Antibody substitutions against UPF0342 protein HMPREF9703_00954

This site on UPF0342 protein HMPREF9703_00954 poses a mixed chemical problem. Its helices display many glutamines and glutamates, which are well solvated already, beside a patch of phenylalanine and aliphatic side chains. An antibody has to cover the nonpolar surface while compensating the polar groups it takes out of water. All structures and binding outcomes here come from prediction, and none has been measured.

Target sequence: MSVNIYDAANQLERDLRKTDQYKKLEEAFETLQKDDEAKALFDQFRLTQQTLQQKQMTGQEIGEDEAKQAQELSQKVGNNDVLSELIQAEQELGQMIEEINQIALKPIQELYQANQPKQPDLSVVPDEAENSEDN

Starting antibody Fv: VH: EVQLVQSGAEVKKPGESLKISCKGSGYINTYDQIGWVRQMPGKGLEWMGIIGLYHGFTRYSPSFQGQVTISADKSITTAYLQWSSLKASDTAMYYCAREPVSKGGVLEYWGQGTLVTVSS VL: DIVMTQTPLSSPVTLGQPASISCRSSQSLLGFLGLSDLSWLQQRPGQPPRLLIYKALFRASGVPDRFSGSGAGTDFTLKISRVEAEDVGVYYCMQSTESPWTFGGGTKVEIK

This is the structural model for those sequences.
Amino acid sequence: MSVNIYDAANQLERDLRKTDQYKKLEEAFETLQKDDEAKALFDQFRLTQQTLQQKQMTGQEIGEDEAKQAQELSQKVGNNDVLSELIQAEQELGQMIEEINQIALKPIQELYQANQPKQPDLSVVPDEAENSEDN
Amino acid sequence: EVQLVQSGAEVKKPGESLKISCKGSGYINTYDQIGWVRQMPGKGLEWMGIIGLYHGFTRYSPSFQGQVTISADKSITTAYLQWSSLKASDTAMYYCAREPVSKGGVLEYWGQGTLVTVSS
Amino acid sequence: DIVMTQTPLSSPVTLGQPASISCRSSQSLLGFLGLSDLSWLQQRPGQPPRLLIYKALFRASGVPDRFSGSGAGTDFTLKISRVEAEDVGVYYCMQSTESPWTFGGGTKVEIK
């Protein structure tokens, strides 16, 4: 009898909501919603980052004053306690999600490893890096 | 503070096995990850893979998948990099680096490196 | 794999003058909070790499404020406002948006 894998997936979703990492991120967002100054700063930061990316994509130059203002804004974000906590909470949750993804992929990775073509023995091939280092 | 102390330099012949270590001291969160980075002589840096100390799960660069084994012993906060059969092309400096749980995607602290020389 | 391209390959700089290092990625490194998954590392002669900047923008602990990072998405810059003798070494950018994590080819900063 086969397993309904989506029962396990739904349980994972319920358990994720109970993790310290999820609760920390949830609390960080709640704190942000109550802090109009931090929220405005973060909104300005995100818009600035989007603008810089759009200019990069279209080949537009970023003026020296514009770049300086973006750097100052970034420092304000990094020095803001509410935003710093939000950023840290997102990073912690992100790492947990990546580890969970690795768990889910492990049996697939094992199958591909067991079925890899045998590699030719290249131990006597000259090291291309050593030849390149003849500069 | 946090220190990563790697095992000493190794001189080996092709075909030999080798296991080098990276021991953490100071505060290391069990959710932190330890990555391995190769630097061939006169070359840049190459990410080999990473291991989570708490779960023991590894990710490998495709270039190193099946070529090395990354493992850990969380009871002594030590990560390992090992070869079952060394090649001359494995001659390089090998660094371990810590990815703290609070800075995902960031290799914040680095070991001193282990020089591995493989020659006939 | 995300390709990281650094320029210049070598940056000879007069002591006390600024240095600027560029890094370009083959695809966006932008995360969902608007931060880019880009680190800058310094490797002094004979030493292991050292983290300077993370998320493209933030100085790591103990890094002097003469180091600054900028950029978003695909184009990033590391600046040293006034180069000191201890800044000699090779600088690498690294992306961590997707596995495998990849490094730029390095930029050598040296005193001329």

Numbering runs sequentially along each chain rather than following an antibody scheme. Each design is built on and compared with the template, meaning the best design so far.

1. Light-chain L33M alters a CDR-L1 leucine that rests against target F42, I87 and E90. The design ranks worse, and leucine stays. The model cannot place this variant reliably, so there are no new contacts to explain the decline.

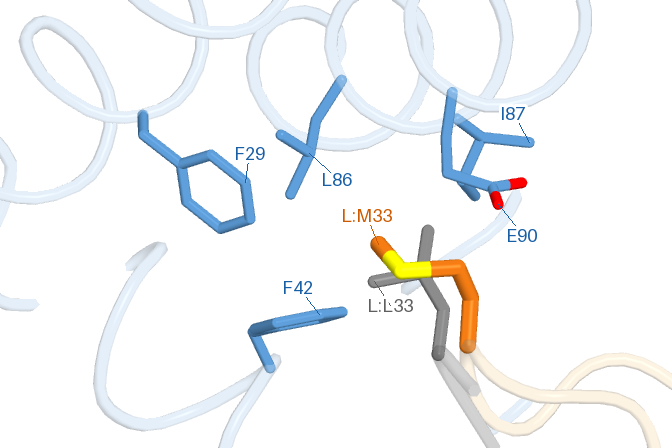
Light-chain L33M is shown with the old side chain in gray, the new one in orange, and target residues including F42, I87 and E90 in blue. Each close-up shows one of several predicted models, with close polar atoms joined by dashes; only those that persist from model to model count as bonds in the text.

2. Heavy-chain R59N replaces a CDR-H2 arginine that lies along target E98 and Q102, forming a salt bridge with the glutamate. Predicted affinity holds level, and the template is unchanged. Asparagine reaches only target Q102, while heavy-chain Q65 gains a hydrogen bond to target Q113. Either the salt bridge contributes little or the new bond may offset its loss.

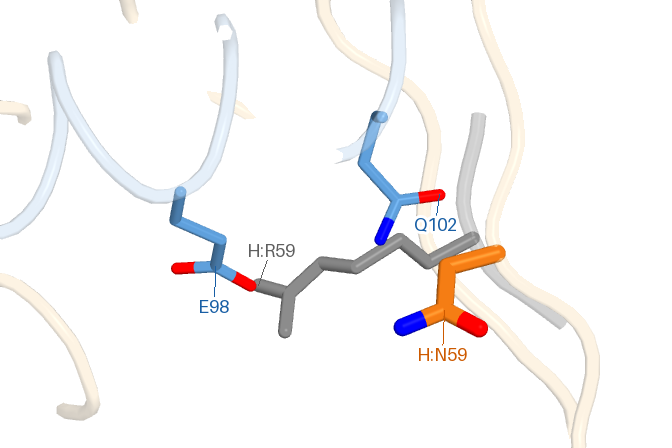
Heavy-chain R59N is shown with target E98 and Q102.

3. Heavy-chain G104R adds a side chain where CDR-H3 only grazes target Q91 and Q95. This is predicted to boost binding and is carried forward. Arginine stretches along target Q91, G94 and Q95, hydrogen bonds to the G94 backbone and forms a salt bridge with target E98. Its own backbone bonds to target Q91, against which light-chain K55 no longer packs. The gain probably comes from covering the helix while delivering positive charge to an acidic surface.

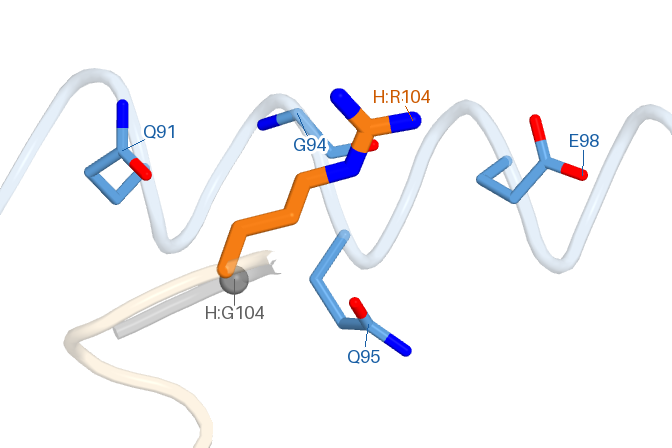
Heavy-chain G104R is shown with target Q91, G94, Q95 and E98.

4. Light-chain F58W enlarges a CDR-L2 ring that sits over target G78. Predicted affinity increases, and tryptophan joins the template. In a shifted pose, it covers target V77 and G78 and hydrogen bonds to the backbone of target S74. Glycine leaves the helix surface open, which likely suits a broad ring carrying its own hydrogen bond donor.

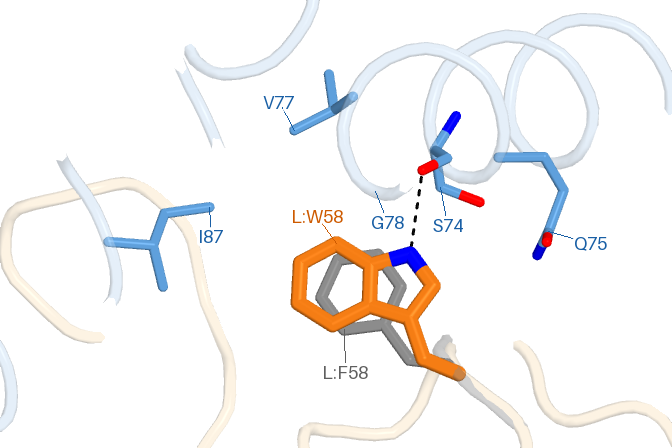
Light-chain F58W is shown with target S74, V77, G78 and their neighbors.

5. Heavy-chain V101N and light-chain W58N replace a valine touching target E92 and the tryptophan at target S74, V77 and G78. The pair ranks far worse and is dropped. The asparagines still meet target E92 and S74, respectively, but the cover over V77 and G78 disappears. Light-chain K55, L57 and A72 also lose contacts with target Q91, F45 and Q49. Losing the ring is a plausible cause, although neither substitution is tested alone.

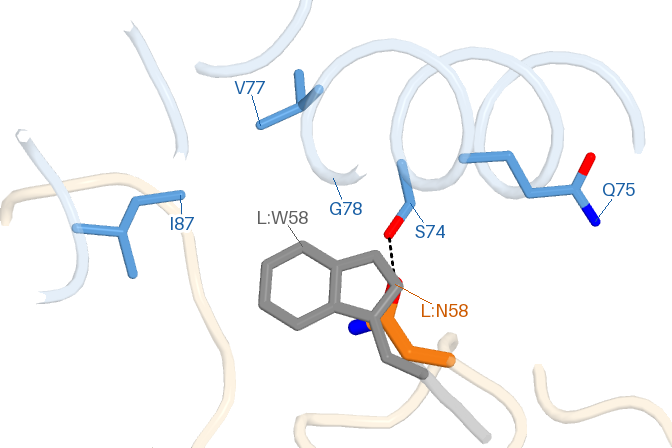
Light-chain W58N is shown with target S74, V77, G78 and their neighbors.

6. Heavy-chain F57V shrinks a CDR-H2 residue against target I103, while light-chain L30M changes a CDR-L1 leucine against target Q50 and Q53. The design outperforms the template in silico, and both substitutions are kept. The pose moves, with valine meeting target Q102 and I103 and methionine lying along target Q49 and Q53. A smaller group at one end and a more flexible one at the other may seat the antibody better, but their contributions cannot be separated.

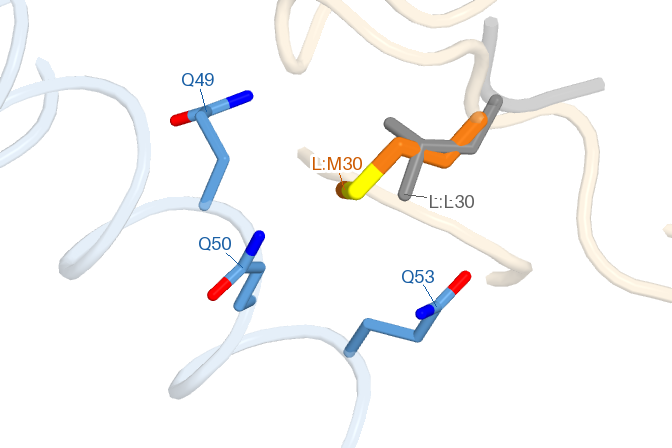
Light-chain L30M is shown with target Q49, Q50 and Q53.

7. Heavy-chain Y31I changes a CDR-H1 residue whose backbone hydrogen bonds to target Q95, and light-chain F32Q replaces a CDR-L1 ring that brushes target R46. The ranking is essentially unchanged, so neither is kept. As the pose shifts, isoleucine finds no stable contact, while the glutamine's backbone bonds to target R46. One backbone bond may simply substitute for another.

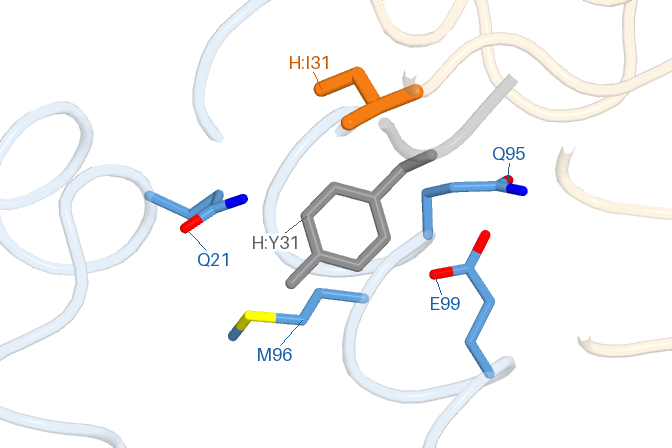
Heavy-chain Y31I is shown with target Q21, Q95, M96 and E99.

8. Light-chain F32P removes the same ring at the edge of target R46. Predicted binding is about the same, and the template stands. Proline skims target R46 and E90 in an altered pose, suggesting that the aromatic ring does little work here.

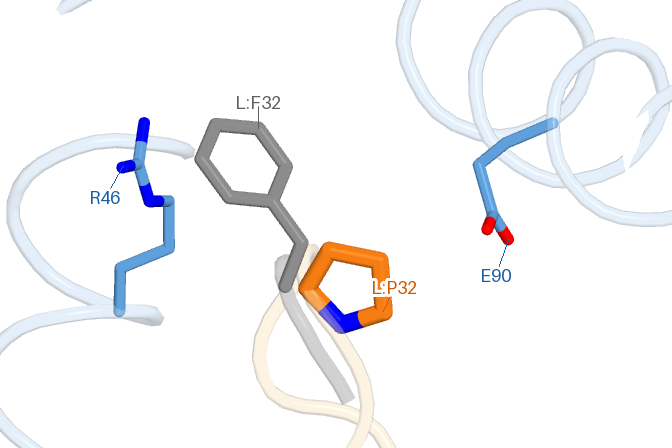
Light-chain F32P is shown with target R46 and E90.

9. Light-chain L33V shortens the leucine lying against target F42, I87 and E90. The design ties with the template and is set aside. With the pose adjusted, valine keeps target F42 and E90 but loses I87, and heavy-chain Q67 gains a hydrogen bond to target Q119. The remaining packing may suffice, perhaps helped by that distant bond.

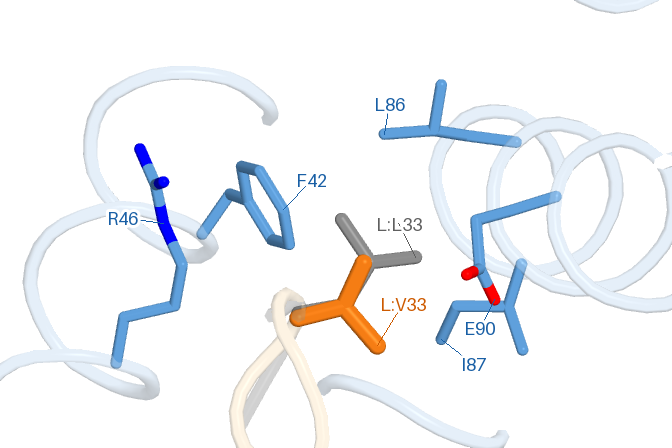
Light-chain L33V is shown with target F42, I87, E90 and their neighbors.

10. Heavy-chain T58Y and light-chain F32Y put tyrosines at positions in marginal contact with target Q102 and R46, respectively. Predicted affinity stays level, and neither is retained. The pose changes and heavy-chain Y58 reaches target K106, while light-chain Y32 remains peripheral. Heavy-chain H55 and Q65 pick up target E99 and Q113, so added contacts alone do not guarantee a better rank.

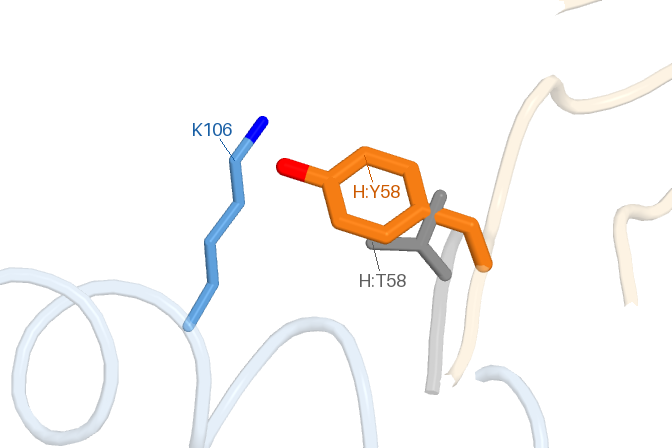
Heavy-chain T58Y is shown with target K106.

11. Heavy-chain Y31L replaces the tyrosine whose backbone bonds to target Q95. It makes no appreciable difference in silico, and tyrosine stays. After a shift in pose, leucine makes only glancing contact with target Q21, Q95 and E99. Both the ring and the backbone bond appear dispensable.

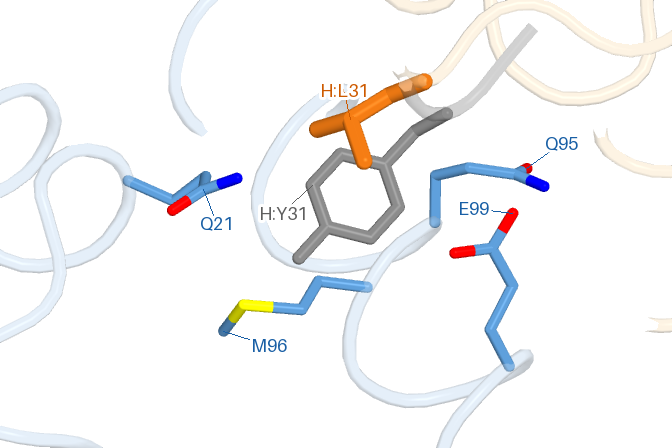
Heavy-chain Y31L is shown with target Q21, Q95, M96 and E99.

12. Heavy-chain E99V removes a CDR-H3 carboxylate that scarcely reaches target Q95. The design ranks better and becomes the template. Valine is no more engaged than glutamate, but the pose shifts and heavy-chain Q33 gains a hydrogen bond to target E99. Valine's own contacts do not explain the gain, though removing negative charge may ease repulsion from the acidic helix.

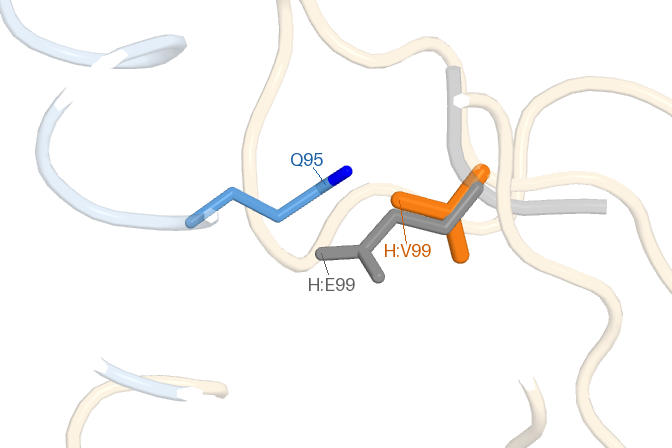
Heavy-chain E99V is shown with target Q95.

13. Light-chain S28L replaces a CDR-L1 serine that hydrogen bonds to target Q53. Predicted affinity decreases, so serine is retained. Leucine touches that glutamine but cannot supply the bond, and light-chain M30 loses target Q49 and Q53, although light-chain F32 gains target E90. The bulkier residue probably unsettles the nearby methionine as well as removing a polar partner.

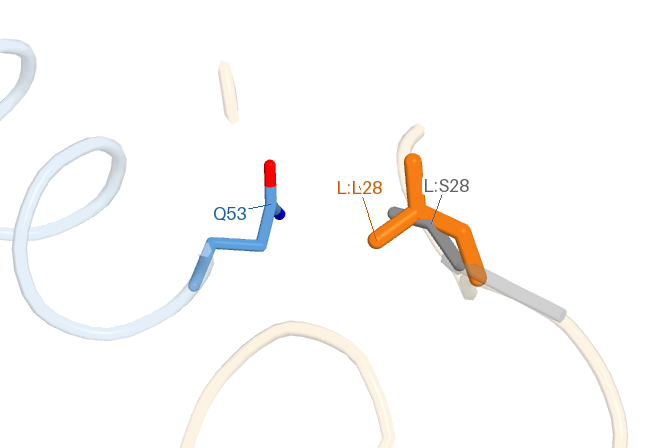
Light-chain S28L is shown with target Q53.

14. Light-chain F32Y, now alone, adds a hydroxyl to the ring that brushes target R46. The rank holds steady and the template is unchanged. Tyrosine only grazes target E90, consistent with a tolerant position on the rim.

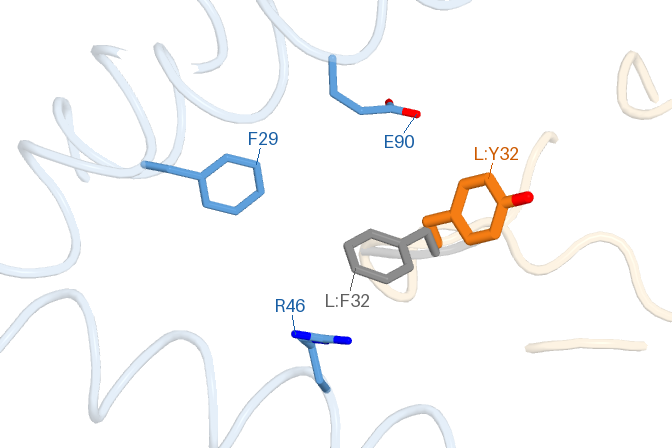
Light-chain F32Y is shown with target F29, R46 and E90.

15. Heavy-chain S102T adds a methyl group to a CDR-H3 serine against target Q88. The substitution is predicted to be neutral and is not kept. Threonine touches both target Q88 and E92, but a little extra carbon against polar side chains presumably offers little.

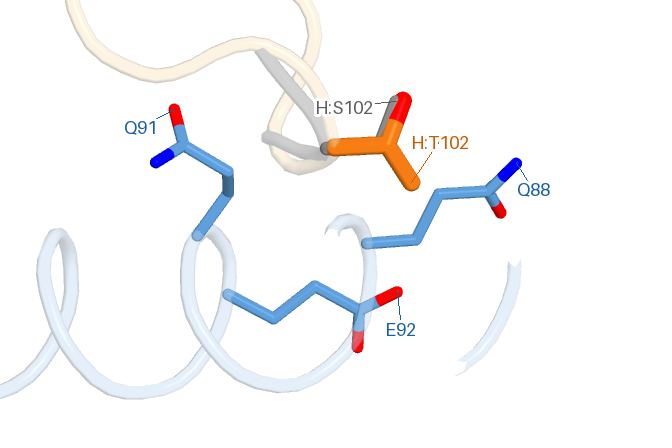
Heavy-chain S102T is shown with target Q88, Q91 and E92.

16. Light-chain L33Y puts a ring in place of the leucine on target F42, I87 and E90. It ranks alongside the template, which keeps leucine. Tyrosine preserves those contacts and adds target L86. Heavy-chain R104 and light-chain G34 gain hydrogen bonds to target G94 and Q49, but light-chain W58 loses its contact with target I87. The gains and the loss may cancel.

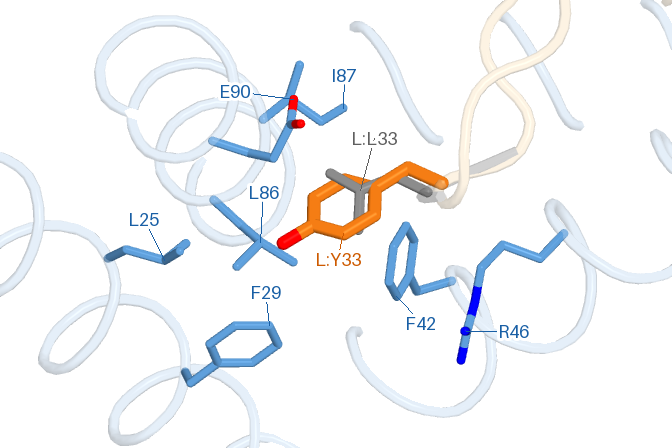
Light-chain L33Y is shown with target F42, L86, I87, E90 and their neighbors.

17. Heavy-chain Q33R changes a CDR-H1 glutamine that touches target Q95 and hydrogen bonds to target E99. Predicted affinity is comparable, and glutamine stays. Arginine bonds to target Q95 and forms a salt bridge with target E98, while heavy-chain V101 also comes against target Q95. The extra charge may be redundant, since heavy-chain R59 and R104 already pair with that glutamate.

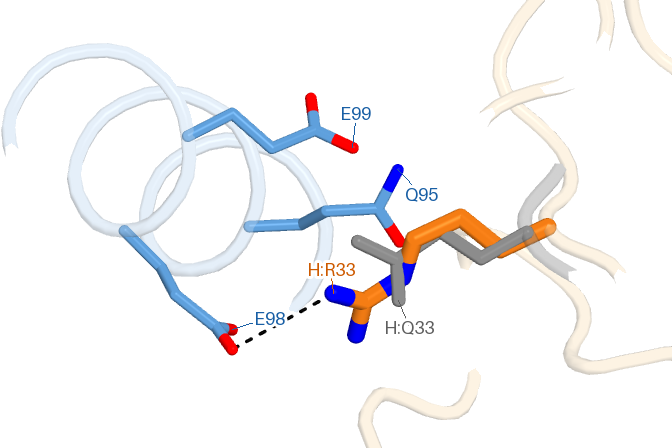
Heavy-chain Q33R is shown with target Q95, E98 and E99.

The best overall is design 12, which carries heavy-chain F57V, E99V and G104R with light-chain L30M and F58W. It ranks far better than the start, and its interface is predicted with confidence.

Final antibody Fv: VH: EVQLVQSGAEVKKPGESLKISCKGSGYINTYDQIGWVRQMPGKGLEWMGIIGLYHGVTRYSPSFQGQVTISADKSITTAYLQWSSLKASDTAMYYCARVPVSKRGVLEYWGQGTLVTVSS VL: DIVMTQTPLSSPVTLGQPASISCRSSQSLMGFLGLSDLSWLQQRPGQPPRLLIYKALWRASGVPDRFSGSGAGTDFTLKISRVEAEDVGVYYCMQSTESPWTFGGGTKVEIK

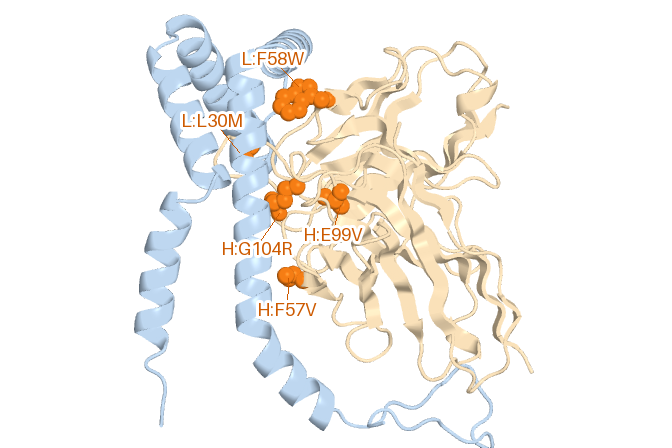
The final complex is shown with the target in pale blue, the antibody in pale orange and the side chains that differ from the start as orange spheres.

Along the acidic helix, the predictions favor a long cationic side chain at heavy-chain 104, lying across target Q91 to Q95 and reaching E98, and a neutral valine over glutamate at heavy-chain 99. Over target V77 and G78, they favor a broad aromatic at light-chain 58 that can also bond to the target backbone. Leucines at light-chain 33, 35 and 57 cover target F42, F45 and I87, with valine or tyrosine tolerated at the first of these. Target Q53 is best met by a small polar residue at light-chain 28, while heavy-chain V57 and light-chain M30 are favored as a pair. Heavy-chain 31 and light-chain 32 accept varied side chains without benefit. The predictions argue against leucine at light-chain 28, methionine at light-chain 33 (tested only in the starting design) and, most strongly, paired asparagines at heavy-chain 101 and light-chain 58.